A binding site made of greasy side chains mixed with charged and polar ones poses a chemical problem: a partner has to cover the hydrocarbon while leaving each polar group in touch with water or a suitable substitute. The target here, steroid delta-isomerase from Pseudomonadota, presents such a surface across strands, loops and a stretch of helix. The binder is a helical miniprotein of 90 residues.

Target sequence: MPTTEHMQAVVQRYIAALNAADLEAIVALYAPDAQVEDPVGSEPQRGHEAIRAFYARSLAMKLEVALQGAVRAVAGEAAFAFTVTLQQGPRRLVIAPIDHFRFDAEGRITHMRAFFGPDNTRTEG

Starting binder sequence: MTEEEREELSELADEVLEAYQKKAGLSLGFIIMRFVLKTVVEDAKDEGEEILSAFLEIRDMLENGDDADDIWDVMSDFANKFLEELEEEQ

This is the structural model for those sequences.
């Protein structure tokens, strides 16, 4: 079981990789047979090839990603709130998900579920 | 463009984006792309015919059953092209 410190570090690397648009850094955090359910209720993306394609679409535009509050990490799982912001002229999109990671014994993400919907998405401007 | 033309483009954009979502599913990337493409419609000045042409191409691809990744590439190229054009007009 990965340590709390390891899981917290993976979350920090995830946030950093999103801000850097570093697609391979994101994919490397995932186990080869991992799945991404983003948002919860959607068809999961399974395996590195599908996960890479999924994140490539998310990173088509430059994002500002910020961790909100502490990462909760216990018993091989982590949950964290964060914001994704995109500025487009006078308009700004803000999405405020909570993500959940489950880790394998080697400290790689096996399952990711992203919690957000209309109540956590707003346009300002 | 006129407000009537902008309203018609907005309705077409909604139709196209909804059809893409049904084909490819909801995702963070799609929410971002929808925001960007809707902003293109709302902020356009003289680009109405080019915007119309781009959305019609995307709709045709959807109707033809083209692969979602290919449609995404067209949407992404369109978004980037218009963002560059709007910046040049500032």
């Amino acid at each position: 079981m990965p340590t709390t410190e390891h899981m917290q570090a993976v979350v920090q690397r995830y946030i950093a990789a999103l801000n850097a648009a570093d697609l391979e850094a994101i994919v490397a955090l995932y186990a080869p047979d991992a799945q991404v359910e983003d948002p919860v209720g959607s068809e999961p993306q399974r395996g590195h090839e599908a996960i890479r394609a999924f994140y490539a679409r998310s990173l088509a535009m430059k994002l500002e990603v910020a961790l909100q509050g502490a990462v909760r990490a216990v018993a091989g799982e982590a949950a964290f709130a964060f914001t994704v912001t995109l500025q487009q002229g006078p308009r700004r999109l803000v999405i405020a998900p909570i993500d959940h990671f489950r880790f394998d014994a080697e400290g790689r993400i096996t399952h990711m579920r992203a919690f957000f919907g209309p109540d956590n998405t707003r346009t300002e401007g | 463009m006129t407000e009537e033309e902008r309203e018609e483009l907005s309705e077409l954009a909604d139709e196209v984006l909804e059809a893409y979502q049904k084909k490819a599913g909801l995702s963070l990337g799609f929410i971002i792309m929808r925001f960007v493409l809707k902003t293109v419609v709302e902020d356009a000045k003289d680009e109405g015919e080019e915007i119309l042409s781009a959305f019609l191409e995307i709709r045709d691809m959807l109707e033809n059953g083209d692969d979602a990744d290919d449609i995404w590439d067209v949407m992404s190229d369109f978004a980037n092209k218009f963002l560059e054009e709007l910046e040049e007009e500032q």

All structures and outcomes here are computed predictions, with no measurement of binding behind them. Each variant edits the binder and is compared with the running best, which at first is the starting design.

## Variant 1: Position 42

What happens when E42D shortens an acidic side chain in helix 2?

Prediction: Affinity is expected to stay about the same. Both Glu42 and Asp42 rest against the target's Arg91 and form a salt bridge with it, so the flexible arginine seems able to meet either length. The starting design remains the running best.

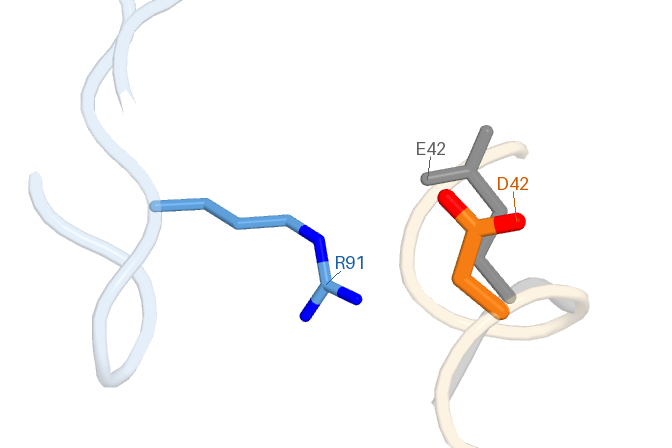
E42D beside target Arg91, with the old side chain in gray, the new one in orange and the target's residues in blue. These views use one predicted model apiece and draw its polar contacts as dashes; some don't hold up in repeat predictions, and the text doesn't count them.

## Variant 2: Positions 28 and 32

How does helix 2 respond to a smaller side chain, L28V, paired with a larger one, I32W?

Prediction: The pair is expected to reduce affinity greatly. Beforehand, binder Leu28 touches target Ile95, and binder Ile32 lies against target Met61 and Leu63. Afterward, the binder cannot be placed reliably. Crowding by tryptophan is plausible, but this variant cannot separate the edits, and both are dropped.

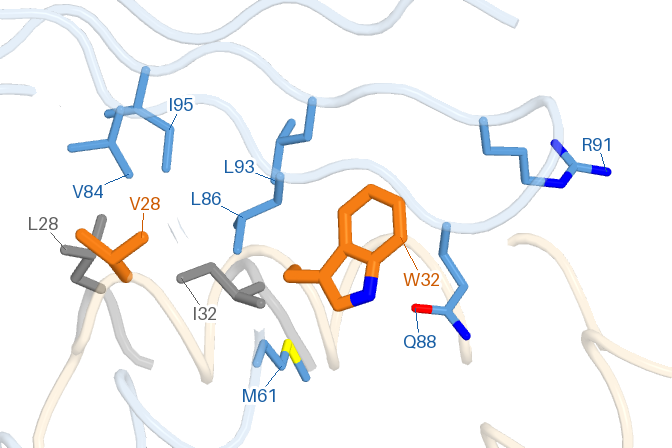
L28V and I32W among target residues including Met61, Val84, Leu86, Leu93 and Ile95.

## Variant 3: Position 32

What does trimming one carbon with I32V do?

Prediction: This edit is expected to enhance affinity. Val32 keeps isoleucine's contacts with target Met61 and Leu63 and adds Leu93, while binder Leu28 now reaches target Val84 and Phe116. A smaller side chain may let helix 2 settle more snugly onto this hydrophobic patch. I32V is carried forward.

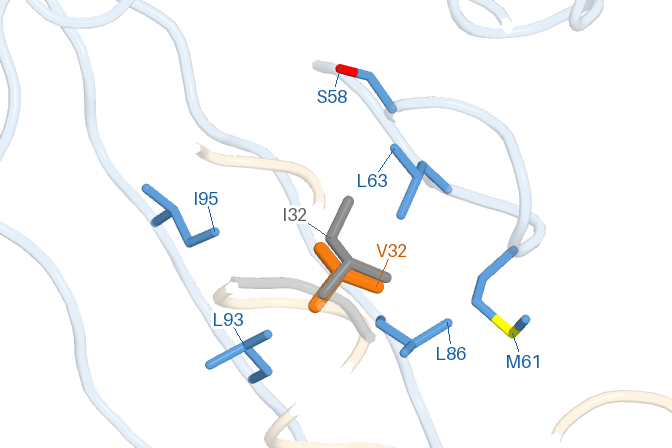
I32V with target Ser58, Met61, Leu63, Leu86, Leu93 and Ile95.

## Variant 4: Position 35

What follows when F35L replaces an aromatic ring in helix 2 with a branched chain?

Prediction: F35L is expected to reduce affinity sharply. Phe35 spans the target's Leu86, Gln88, Arg91, Arg92, Leu93 and Thr123, whereas Leu35 meets only target Thr121. Binder Leu28, Ile31 and Val32 also lose hydrophobic contacts, and new ones elsewhere do not compensate. The broad ring probably helps seat the whole helix, and Phe35 stays.

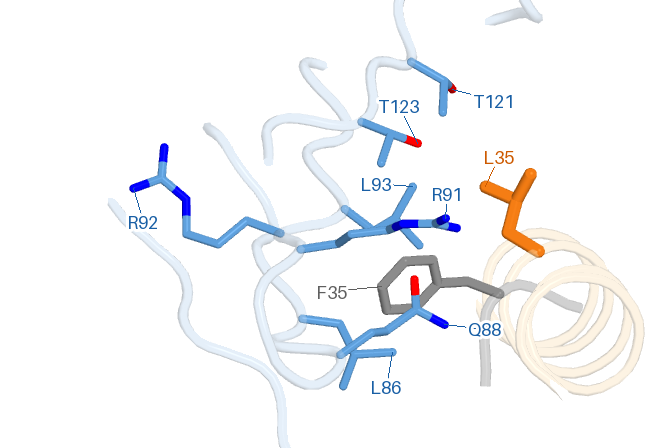
F35L with target Leu86, Gln88, Arg91, Arg92, Leu93, Thr121 and Thr123.

## Variant 5: Position 31

How does an amide fare in helix 2 with I31Q?

Prediction: The amide is expected to reduce affinity. Ile31 nestles against target Leu93, Ile95 and Phe116. Gln31 keeps the latter two and hydrogen-bonds to target Thr121, while binder Leu83 parts from target Gln88. The new bond may not repay the cost of taking a polar group out of water, and the edit is discarded.

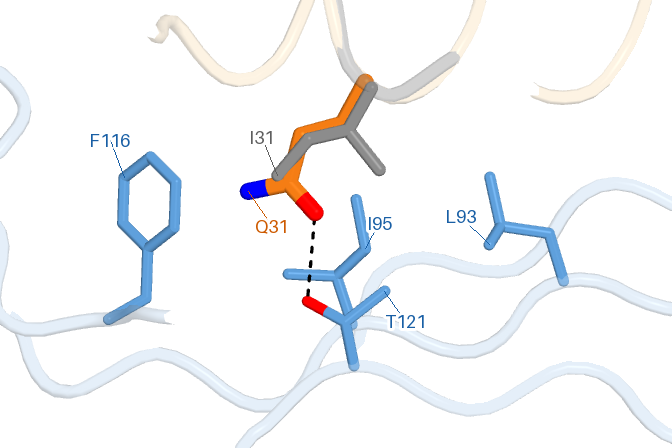
I31Q next to target Leu93, Ile95, Phe116 and Thr121.

## Variant 6: Position 32

What does tryptophan do as a lone edit, V32W?

Prediction: It is expected to reduce affinity severely. Val32 fits against target Met61, Leu63 and Leu93, but with Trp32 no dependable bound arrangement emerges. Binder Leu28 is untouched this time, so tryptophan alone is enough to cause the loss, probably through its bulk. Val32 is retained.

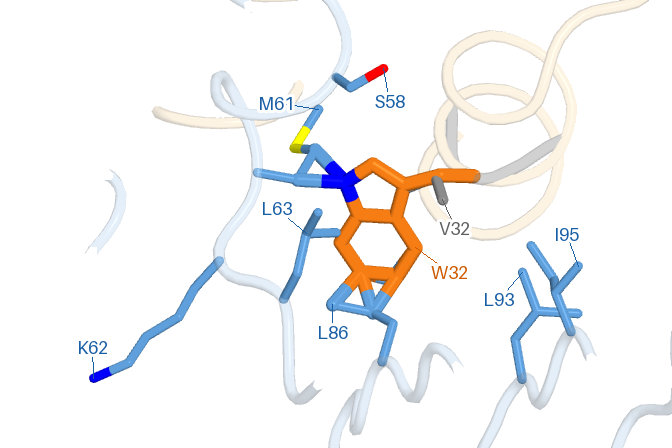
V32W amid target residues including Met61, Leu63, Leu86 and Leu93.

## Variant 7: Position 80

What comes of N80K, which puts a long, positively charged side chain in helix 4?

Prediction: Lysine here is expected to enhance affinity. Asn80 and Lys80 both lean on target Met61, so the contacts do not explain the gain, although lysine's hydrocarbon stem might suit methionine better than a short amide does. N80K joins I32V in the running best.

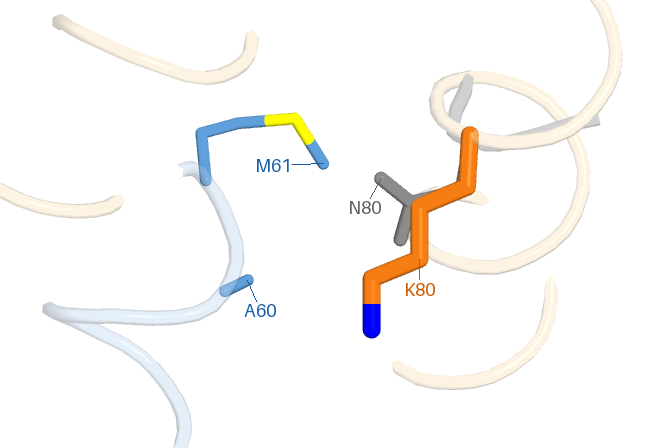
N80K near target Ala60 and Met61.

## Variant 8: Position 31

How does the design respond when I31D introduces a negative charge?

Prediction: The change is expected to reduce affinity. Where Ile31 sits firmly against target Leu93, Ile95 and Phe116, Asp31 only grazes those residues and Thr121. As with glutamine, the likely lesson is that this greasy patch prefers hydrocarbon to a polar group. Ile31 stays.

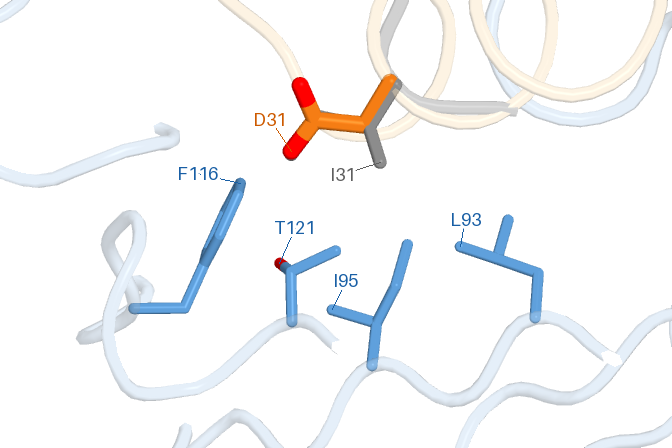
I31D with target Leu93, Ile95, Phe116 and Thr121.

## Variant 9: Position 26

What is the effect of stiffening a binder loop with L26P?

Prediction: Little change in affinity is expected. Leu26 only brushes target Pro39, and Pro26 makes fuller contact with it. That closer fit brings no evident advantage, so the running best keeps leucine.

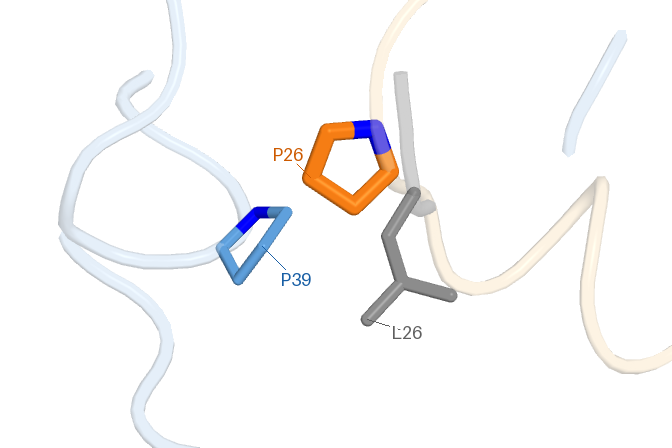
L26P beside target Pro39.

## Variant 10: Position 39

What if T39V exchanges a hydroxyl for a methyl group in helix 2?

Prediction: The exchange is expected to leave affinity much as it is. Thr39 and Val39 both touch target Gln88, and binder Lys80 picks up target Ala60. Threonine and valine have similar shapes, which suggests that the hydroxyl contributes little here. The edit is not kept.

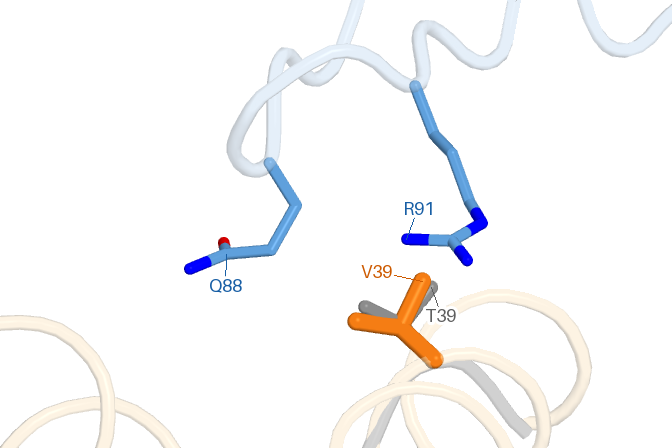
T39V near target Gln88 and Arg91.

## Variant 11: Position 32

Where does V32L, which adds a carbon and moves the branch outward, take the design?

Prediction: Leucine is expected to reduce affinity. Leu32 keeps target Met61 and Leu63 and gains Ser58 and Leu86, but gives up Leu93. Although binder Met33 gains target Met61, binder Leu28 loses target Val84 and Ile95, and binder Ile31 loses target Leu93. The longer side chain seems to make its contacts at its neighbors' expense, and Val32 remains.

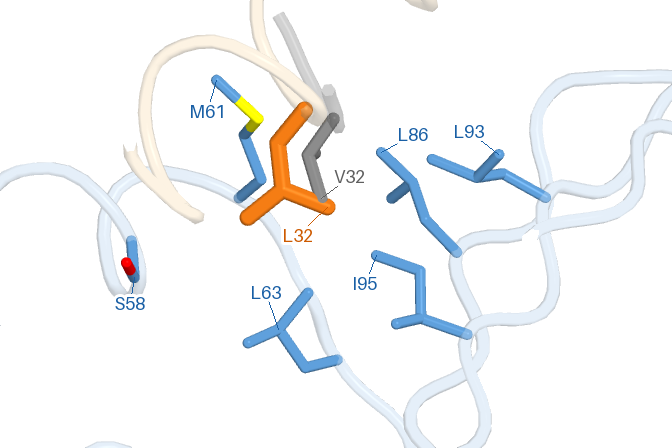
V32L with target Ser58, Met61, Leu63, Leu86, Leu93 and Ile95.

## Variant 12: Position 69

What happens when D69A removes a charge from helix 4?

Prediction: Affinity is expected to hold roughly steady. Asp69 forms a salt bridge with target Arg57, while Ala69 has no lasting contact with the target. The bridge may be worth little because water can satisfy both charges nearly as well. The running best is unchanged.

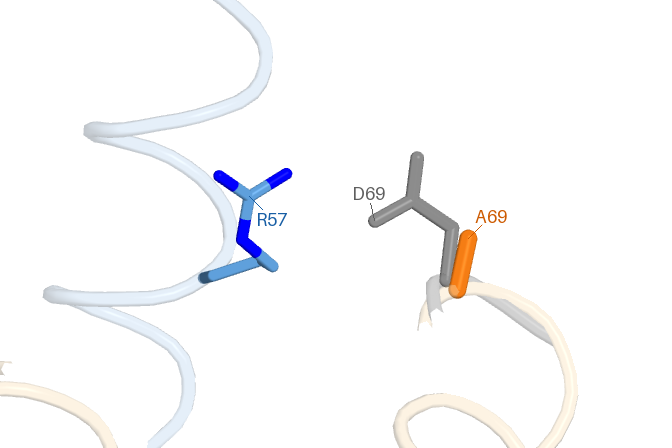
D69A beside target Arg57.

## Variant 13: Position 32

How does a phenol ring fare with V32Y?

Prediction: Tyrosine is expected to reduce affinity by a wide margin. Valine's fit against target Met61, Leu63 and Leu93 gives way to a complex too uncertain to interpret. Together with isoleucine, leucine and tryptophan, this points to a tight limit on size. Val32 is kept.

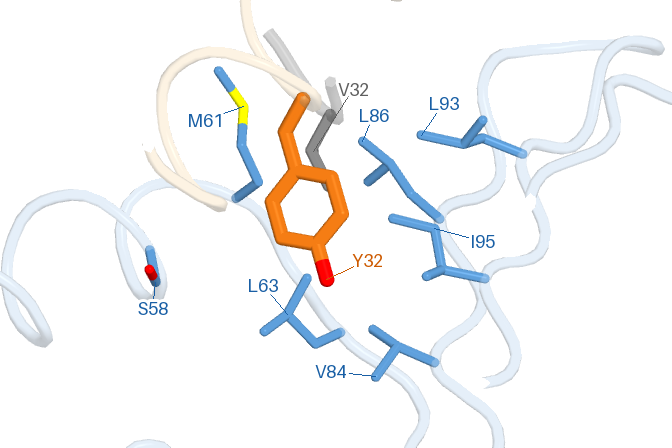
V32Y among target residues including Met61, Leu63, Val84 and Leu93.

## Variant 14: Positions 69 and 72

What results when D69N neutralizes an acid and W72F shrinks a ring, both in helix 4?

Prediction: Together they are expected to enhance affinity. Asp69's salt bridge to target Arg57 becomes a hydrogen bond and close contact from Asn69, and Phe72 lies against that arginine as Trp72 does before the edit. Binder Leu26 also gains target Pro118. The pair may fit around the arginine more comfortably, though neither edit can be credited alone. Both are carried forward.

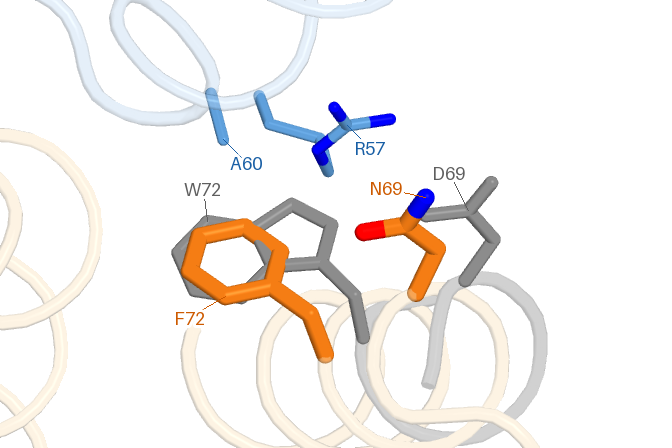
D69N and W72F with target Arg57 and Ala60.

## Variant 15: Position 33

What does M33W do by placing an indole ring on helix 2?

Prediction: This edit is expected to reduce affinity. Met33 skims target Ala60 and Met61, and Trp33 presses on both. Binder Leu28 and Leu83 gain contacts too, but binder Val32 loses target Leu63 and Leu93, and binder Val36 loses target Met61. The ring may nudge the helix out of its seat, and it is not adopted.

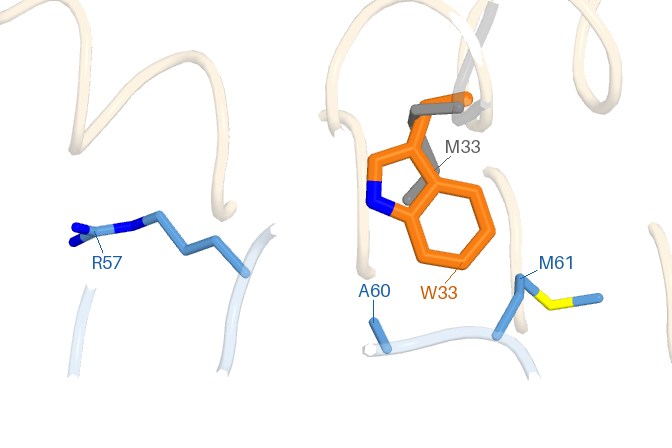
M33W near target Arg57, Ala60 and Met61.

## Variant 16: Positions 72 and 83

How do two tyrosines in helix 4, F72Y and L83Y, affect the design?

Prediction: The combination is expected to reduce affinity. Tyr72 still touches target Arg57 and adds a hydrogen bond to its backbone, while Tyr83 preserves leucine's contact with target Gln88. Binder Lys80 shifts from target Met61 to Ala60, and binder Leu28 loses target Val84. Those shifts may outweigh the new bond, but either edit could be responsible. Neither is kept.

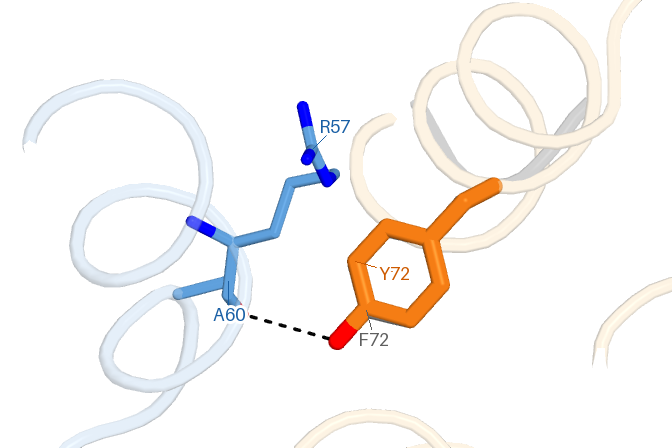
F72Y beside target Arg57 and Ala60.

## Variant 17: Position 42

What if E42W trades an acid for a large aromatic side chain?

Prediction: No appreciable change in affinity is expected. In the running best, Glu42 makes only glancing contact with target Arg91, whereas Trp42 rests against it. Since aspartate is also neutral in effect, this position appears tolerant of size and charge. Glu42 stays.

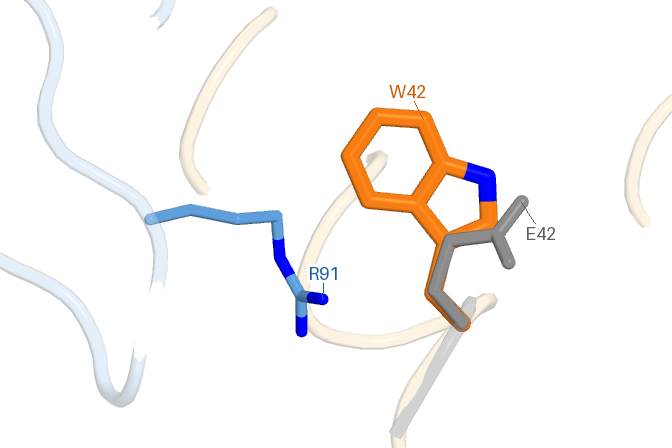
E42W next to target Arg91.

## Variant 18: Position 36

What follows from putting a carboxylate in helix 2 with V36E?

Prediction: Glutamate is expected to reduce affinity greatly. Like Val36, Glu36 touches target Met61, but binder Val32 loses target Leu63 and Leu93, and binder Asn69 loses its hydrogen bond to target Arg57. A charge seeking water beside methionine probably disturbs the surrounding interface. The edit is dropped.

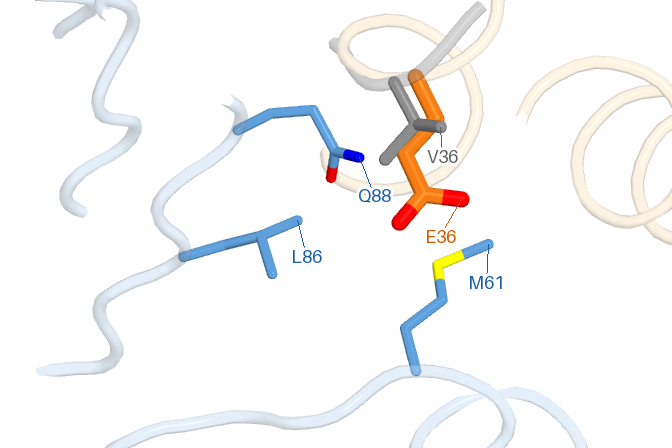
V36E with target Met61, Leu86 and Gln88.

## The resulting design

The overall best is variant 14, which carries I32V, D69N, W72F and N80K. Its predicted affinity is far better than that of the starting design, and its interface is modelled with confidence.

Final binder sequence: MTEEEREELSELADEVLEAYQKKAGLSLGFIVMRFVLKTVVEDAKDEGEEILSAFLEIRDMLENGDDANDIFDVMSDFAKKFLEELEEEQ

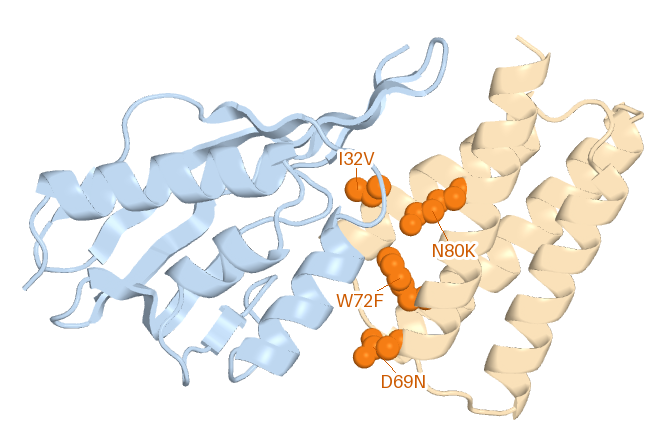
The whole final complex, with the target in pale blue, the binder in pale orange and the side chains that differ from the start as orange spheres.

The predictions favor a closely fitted hydrophobic face on binder helix 2, made of Leu28, Ile31, Val32, Phe35 and Val36. Leu28 and Ile31 cover the patch around target Ile95 and Phe116, and position 31 does better with hydrocarbon than with an amide or an acid. Position 32 prefers valine, the smallest residue tried there, against target Met61, Leu63 and Leu93. Position 35 favors a broad aromatic ring across the target's strands, and position 36 a nonpolar side chain beside target Met61.

On binder helix 4, the predictions favor Lys80 against target Met61, and Asn69 with Phe72 around target Arg57. Binder positions 26, 39 and 42 tolerate the replacements tried, and the salt bridges from positions 42 and 69 appear dispensable.

The predictions argue against extra bulk at binder positions 32 and 33, polar or acidic groups at 31, an acid at 36, leucine in place of the ring at 35, and paired tyrosines at 72 and 83. They also suggest that a new hydrogen bond or a larger local contact is a poor trade if it loosens the hydrophobic face of helix 2.